Designing a nanobody against a Bacteroidales effector binding domain protein

The target is a transcriptional regulator, effector binding domain protein, from Bacteroidales, possibly a single domain of it: MAKVTDIMLLQQPEQMAIIVERCADMNSLGQHIGEGFMRIGTYLKEMNELPSDIPFVEYPAYEEMTTDKIQMVIGFYTANPLPDKGDMRSIIIPSRKVVVCLHKGSYDELANLYNEMAAWIKIKGYEPTGTSVEHYYTGPEVPEKEHVTRVVMPLK

The starting binder is a nanobody, numbered sequentially along its chain: QVQLQESGGGLVQPGGSLRLSCAASGRTLSTFDVSWFRQAPGKEREFVAVARAIGGKTFYADSVQGRFTVSRDDAKNTVYLQMNSLKPEDTAVYYCAIWRGPPPAGGETYWGQGTQVTVSA

Predicted starting complex, target first:
């Protein structure tokens, strides 16, 4: 079963993050994400900071993406604000109501979960923002079927 | 592994129509975004259309909007590109490609071999 949890409604607390924004196409998407994680990881190490949660990629308008225009926010959560550096920015993510589900399986199966979560939101009468956030518990060293991803969809 | 095979290309007069097919083996297409790209001689490969797995939406390059339609038949594991009102500038090798969402190390893209479309004046 690809879902590890039920689809849940939660109040996500305020969080701090260090992020970089990118616009990519499908051929460059993975390069941008990898570079983003590496750059932020290096910056955190330079500042003697550890991330306070697993790495994430936010898609601000996931239903409106095309394979040649993929807007992304690449980030790590932090316990403390950090100085901005170049295009890396320290931000505060406000407390917000979210719909969450954990997925075990290959990334190419995530579309099924996305569609299920969107249907759940509609049936429950909530209003989504159009944003999704993927949190990666596992890296590329893990077999495809063993990936664990937390998908978060903020509500208005 | 996934193998993609395009078909349906050929020679057509301006204003004519063609339907391209992209058949997949090795994996089901239902959870992938499936895209069409094209490459004219001496030019870079450019985006044409995409059939999204999420939400079922389709998107098109401005140059083909209103003339081309992408669709998918998940039961046949096939994606189609219906090309109407063809123009000489649509002449290119057309490729289908699939993309599976972003892992931390990057997504994988799989490409077909291409099918030639020629629109002769």
């Amino acid at each position: 079963m690809a879902k590890v949890t039920d689809i849940m409604l939660l109040q996500q607390p305020e969080q701090m993050a260090i992020i970089v924004e990118r616009c990519a196409d499908m051929n460059s998407l993975g390069q941008h994400i990898g570079e983003g994680f590496m750059r932020i990881g290096t910056y955190l190490k330079e500042m003697n900071e550890l991330p306070s949660d697993i790495p994430f990629v936010e898609y601000p308008a996931y239903e409106e993406m095309t394979t040649d225009k993929i807007q992304m926010v690449i980030g790590f959560y932090t316990a403390n604000p950090l100085p901005d550096k170049g295009d890396m920015r320290s931000i505060i993510i406000p407390s917000r109501k979210v719909v969450v589900c954990l997925h075990k399986g290959s990334y190419d199966e995530l579309a099924n979960l996305y569609n299920e979560m969107a249907a759940w939101i509609k049936i429950k009468g909530y209003e989504p923002t159009g944003t999704s956030v993927e949190h990666y518990y596992t890296g590329p060293e893990v077999p495809e079927k063993e990936h664990v991803t937390r998908v978060v969809m903020p509500l208005k | 592994q996934v193998q993609l095979q395009e078909s349906g290309g050929g020679l057509v007069q301006p204003g004519g129509s063609l339907r391209l097919s992209c058949a997949a083996s090795g994996r089901t297409l239902s959870t992938f975004d499936v895209s069409w790209f094209r490459q004219a001689p001496g030019k870079e490969r450019e985006f044409v259309a995409v059939a999204r797995a999420i939400g079922g939406k389709t998107f098109y390059a401005d140059s083909v909007q209103g003339r081309f339609t992408v669709s998918r038949d998940d039961a046949k594991n096939t994606v189609y590109l219906q090309m109407n009102s063809l123009k000489p500038e649509d002449t290119a090798v057309y490729y289908c490609a699939i993309w599976r969402g972003p892992p931390p190390a990057g997504g994988e893209t799989y490409w077909g071999q291409g099918t030639q479309v020629t629109v002769s004046a």

All structures and effects on binding described here come from prediction rather than laboratory measurement.

The first candidate is I54P/G107S, in the binder's CDR2 and CDR3, and the predicted verdict is reduced binding. Proline restricts the backbone, and serine removes some of glycine's freedom. Neither the starting design nor the candidate is placed reliably on the target, so contacts cannot explain the difference. The starting design remains the baseline.

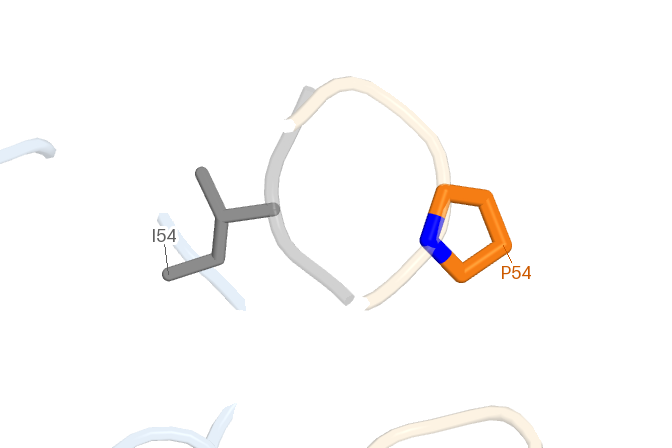
I54P, with the old binder laid onto the new pose and the old side chain gray, the new one orange; target residues, blue in close-ups, are too distant to appear here. Here and below, any dashes link polar atoms that lie close in one sampled model; some don't hold up in repeat predictions, and the text doesn't count them.

Predicted affinity for the F59Q variant goes down. This replacement trades an aromatic ring in CDR2 for a polar amide. The loss of hydrophobic surface may matter, but with the binding geometry uncertain on both sides, that is only a guess. We keep F59.

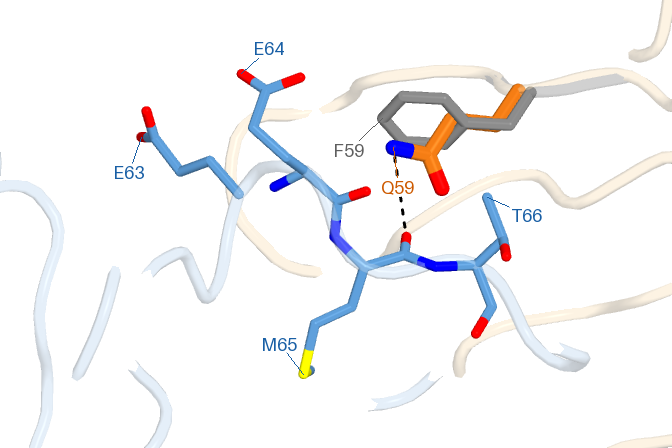
F59Q, shown with target residues E63, E64, M65 and T66.

Modelled affinity after P103G stands above that of the baseline. The binder now has a credible pose, in which G103 of CDR3 lightly brushes the target's L29, I33, Y59, Y107, E134 and Y136. Since glycine has no side chain to pack, the likely benefit is that the loop can bend and settle into this largely hydrophobic patch in a way proline prevents. P103G enters the baseline.

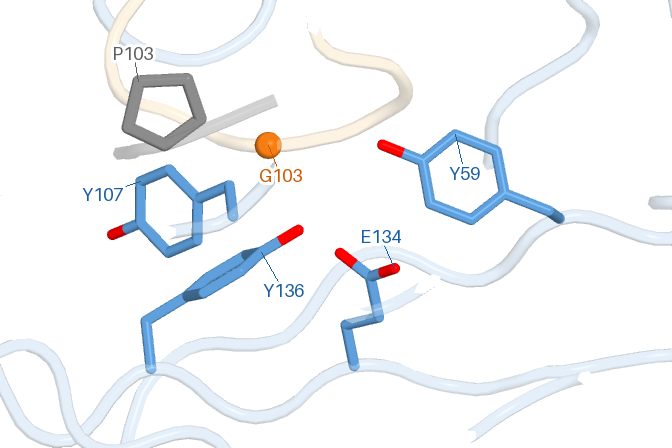
P103G, shown with target residues Y59, Y107, E134 and Y136.

Variant G103E brings a predicted loss in affinity. The glutamate packs against the target's Y107 but gives up glycine's other light contacts, and a new salt bridge between binder R27 and target E144 does not compensate. A long acidic side chain plausibly fits poorly in a close, mostly nonpolar site that also holds the target's acidic E134. G103 stays.

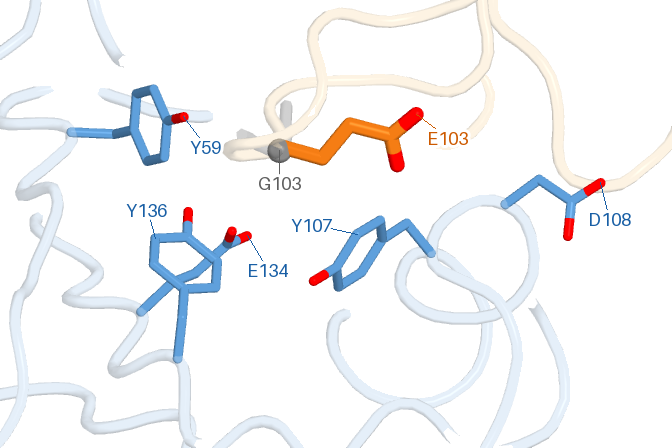
G103E, shown with target residues Y59, Y107, D108, E134 and Y136.

For G106D, the computed verdict is essentially unchanged binding. In the baseline, this CDR3 glycine only grazes the target's G30. Aspartate packs against that residue and forms hydrogen bonds to the backbone of target G30 and Q31. Extra hydrogen bonds need not bring a net gain, perhaps because a charged group must shed water to make them. The baseline retains G106.

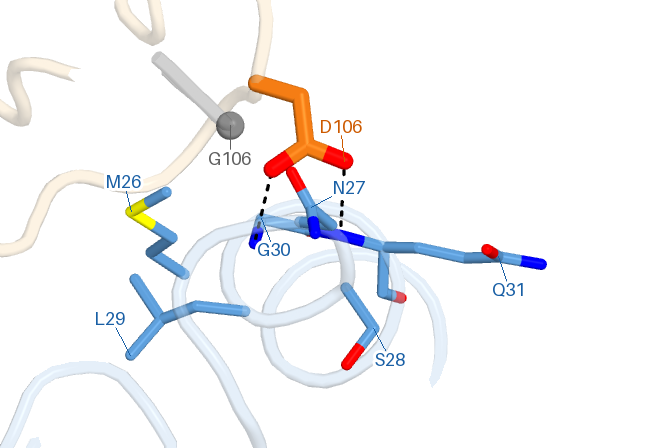
G106D, shown with target residues M26, N27, S28, L29, G30 and Q31.

With S35I, predicted affinity falls. The CDR1 serine forms a hydrogen bond with the target's T67, which isoleucine's larger, nonpolar side chain cannot do, and the candidate has no dependable pose. This suggests that a small polar group suits the position. We leave S35 in place.

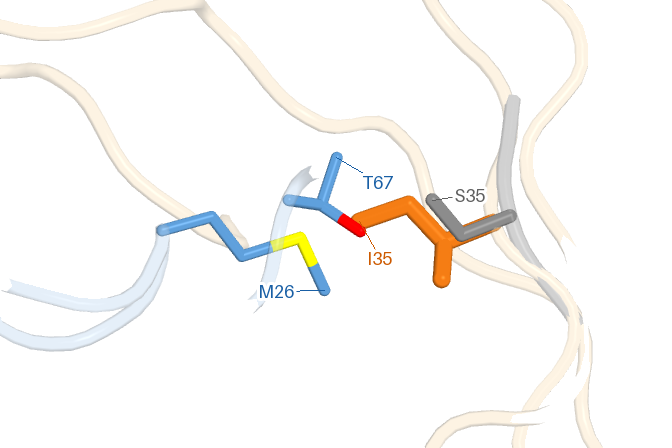
S35I, with the variant laid onto the earlier design's pose, beside target residues M26 and T67.

Affinity after A53G is predicted to lie below that of the baseline. A53, in CDR2, forms a hydrogen bond to the target's N115 through its backbone. Glycine could in principle make the same bond, yet the binder's placement becomes uncertain. One reading is that alanine helps hold the backbone in a suitable shape, whereas glycine leaves it too loose. A53 is retained.

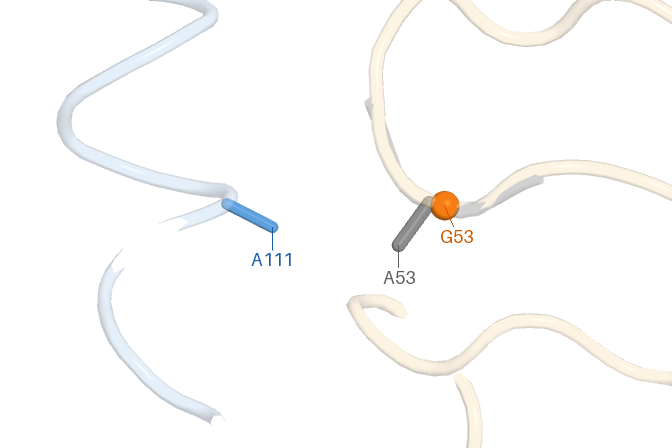
A53G, shown with target residue A111.

The paired CDR3 replacements A97P/G103A give a modelled loss in affinity. Beforehand, A97 makes glancing contact with the target's M26, and G103 lies against the patch around target Y107; afterward, no reliable pose is found. Proline might distort the base of the loop, or alanine might crowd its tip, but we cannot separate the two effects. Neither is carried forward.

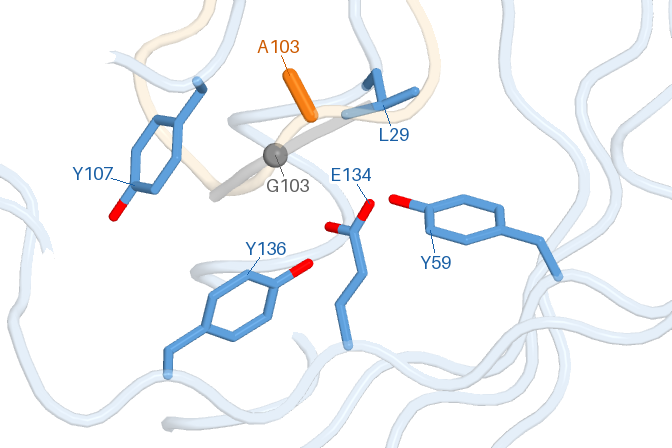
G103A, shown with target residues L29, Y59, Y107, E134 and Y136.

The predicted verdict on A105M is sharply reduced binding. The CDR3 alanine packs against the target's Y107, while the methionine variant has no convincing placement. Both side chains are nonpolar, so size is the likelier problem: a spot that accommodates a methyl group may have no room for a long chain. The baseline keeps A105.

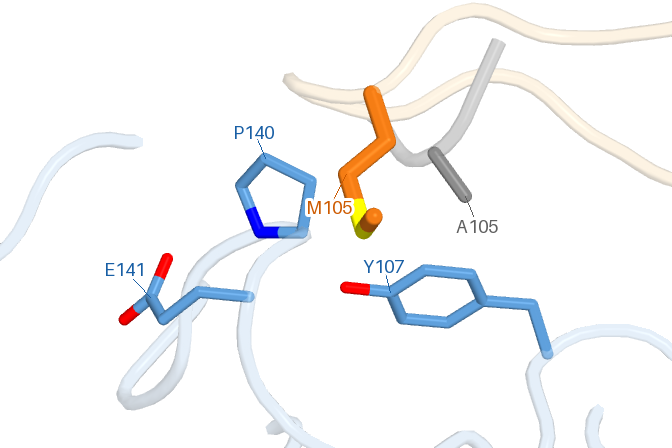
A105M, with the variant laid onto the earlier design's pose, beside target residues Y107, P140 and E141.

Computed affinity for the T31Y variant drops. T31, in CDR1, forms a hydrogen bond to the backbone of the target's D108, and with tyrosine the pose is no longer trustworthy. Tyrosine also has a hydroxyl, but carries it at the far end of a ring, probably out of position for the same bond. T31 stays.

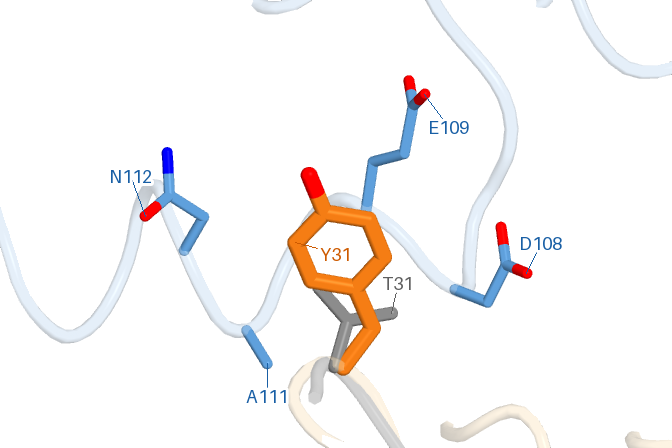
T31Y, shown with target residues D108, E109, A111 and N112.

After G103W, predicted affinity stands far below that of the baseline. Glycine's light contacts around the target's Y59, Y107 and Y136 give way to an unresolved binding geometry. An aromatic patch might seem to invite tryptophan, but the loop apparently approaches too closely to admit it. Taken with the proline and glutamate results, this points to a need for minimal bulk or for glycine's flexibility. We keep G103.

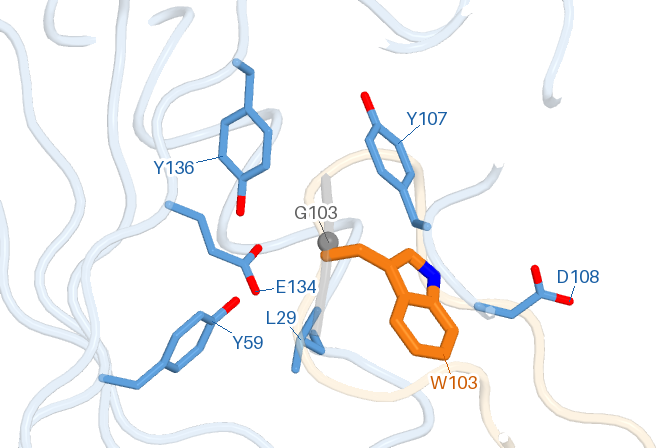
G103W, shown with target residues L29, Y59, Y107, D108, E134 and Y136.

Variant W99E shows a large predicted loss in affinity. The CDR3 tryptophan packs against the target's M26, L29, T67 and I70, and the glutamate variant cannot be placed with confidence. That surface is mostly hydrophobic, so a carboxylate would presumably lose its water without finding a compensating charge. The replacement is dropped.

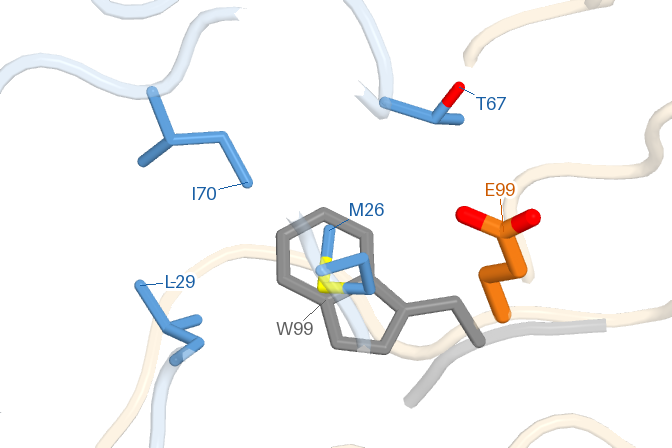
W99E, shown with target residues M26, L29, T67 and I70.

For G55L/W99L, the modelled verdict is greatly improved binding. In CDR2, L55 preserves glycine's backbone hydrogen bond to the target's N115 and adds packing against target E63. In CDR3, L99 packs only on target M26, a narrower footprint than tryptophan's. Elsewhere, binder A97 now packs on M26, while binder R100 gains a salt bridge and G101 a backbone hydrogen bond, both with target D108. Binder P102 loses its packing on target Y59, and binder W111 its packing on M26.

A smaller residue that is still hydrophobic may let CDR3 reseat, which would also fit the poor result with glutamate at position 99. However, neither leucine is tested alone, so the credit belongs to the pair. Both join P103G in the baseline.

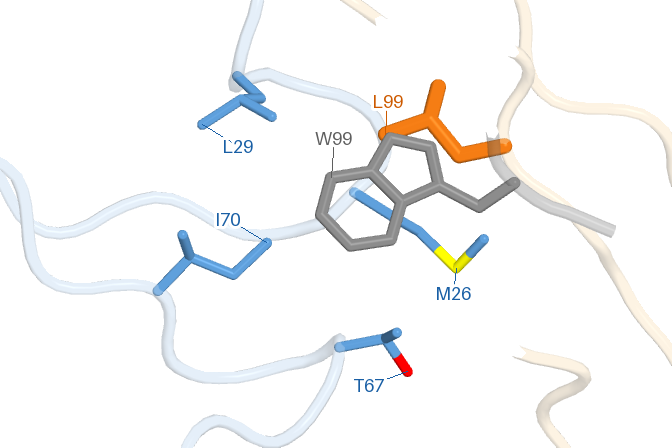
W99L, shown with target residues M26, L29, T67 and I70.

Predicted affinity for the I54F variant goes up. In CDR2, isoleucine packs against the target's Y62, A111 and Y114; phenylalanine keeps both tyrosines and reaches E63 and A118 in place of A111. Its neighbors adjust too: binder L55 moves its packing from target E63 to N115 and A118, and binder K57 gains a hydrogen bond to the E63 backbone. The broad ring seems to fill this tyrosine-lined surface better than a branched side chain does. I54F is added to the baseline.

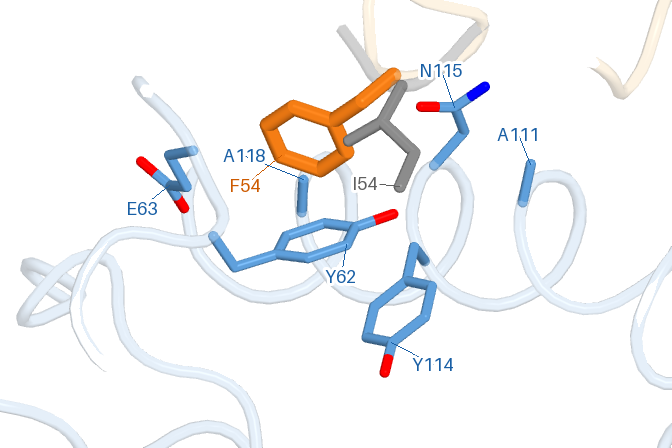
I54F, shown with target residues Y62, E63, A111, Y114, N115 and A118.

Expected affinity after F32Y/L55R is about level with that of the baseline. In CDR1, Y32 keeps phenylalanine's packing on the target's D108 and adds a hydrogen bond to it. In CDR2, R55 retains the backbone bond to target N115, but loses leucine's packing on N115 and A118 and brings a positive charge near target K122. Binder R100 also stops packing on D108. Gains and losses may cancel, or both replacements may matter little. Neither is adopted.

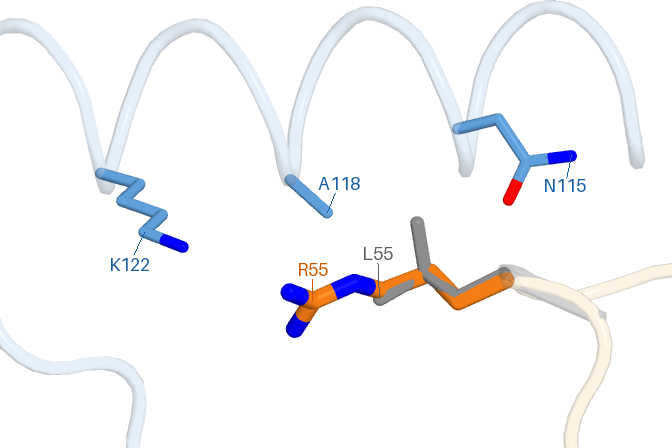
L55R, shown with target residues N115, A118 and K122.

Variant R52S/T109D gives a steep loss in predicted affinity and no reliable pose. In the baseline, R52 of CDR2 forms hydrogen bonds to the backbone of target Y62 and M65 and packs on M65, whereas T109 of CDR3 only skims target M26 and N27. Serine is probably too short to stand in for arginine, but the new aspartate could also contribute, and the pair does not tell us which matters. The baseline is unchanged.

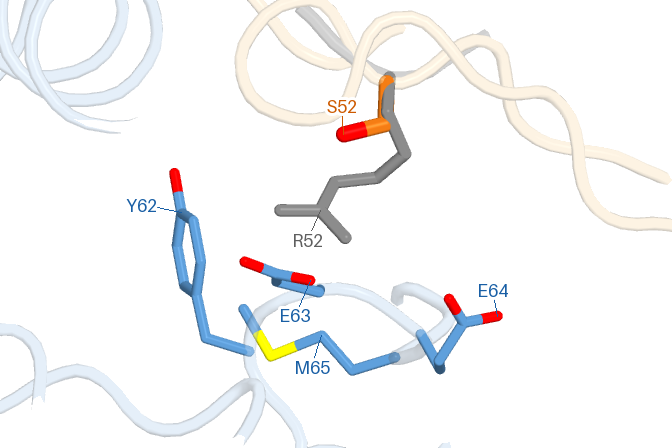
R52S, with the variant laid onto the earlier design's pose, beside target residues Y62, E63, E64 and M65.

The best design overall carries I54F/G55L/W99L/P103G, has a confidently modelled interface, and is predicted to bind far better than the starting nanobody: QVQLQESGGGLVQPGGSLRLSCAASGRTLSTFDVSWFRQAPGKEREFVAVARAFLGKTFYADSVQGRFTVSRDDAKNTVYLQMNSLKPEDTAVYYCAILRGPGPAGGETYWGQGTQVTVSA

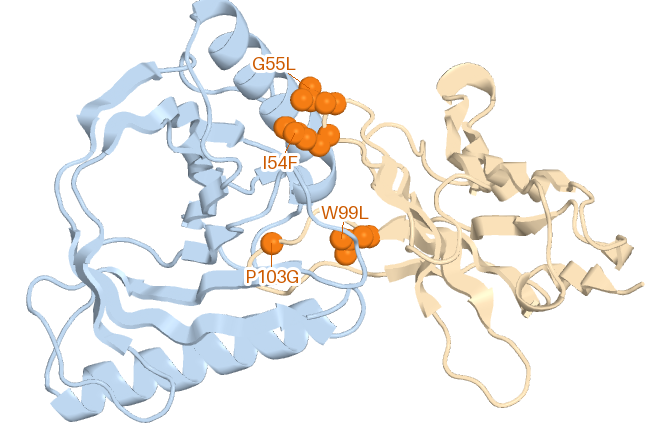
The whole final complex, with the target pale blue, the binder pale orange, and side chains that differ from the start as orange spheres.

What does this target want from a binder? In CDR2, the predictions favor an aromatic ring at position 54 against target Y62 and Y114, flanked by A53 and L55, whose backbones bond to target N115. The target's loop from Y62 to D68 is met by hydrogen bonds from binder R52 and S35, a salt bridge from K57, and hydrophobic packing from F47, V50 and F59.

In CDR3, they favor a moderate hydrophobic side chain at 99, supported so far together with L55, which joins binder A97 and F37 around target M26. Glycine at 103 and a small residue at 105 suit the approach to target Y107, with binder P102 and P104 supplying nearby packing. Target D108 is a polar hub, taking salt bridges from binder R27 and R100 and hydrogen bonds from T31 and G101.

The predictions argue against bulk at binder positions 31, 35, 103 and 105, acidic side chains at 99 and 103, glycine at 53, and the combination R52S/T109D. Added hydrogen bonds alone do not assure a predicted gain; the models favor loops that can sit close to the target, with nonpolar side chains sized to the space available.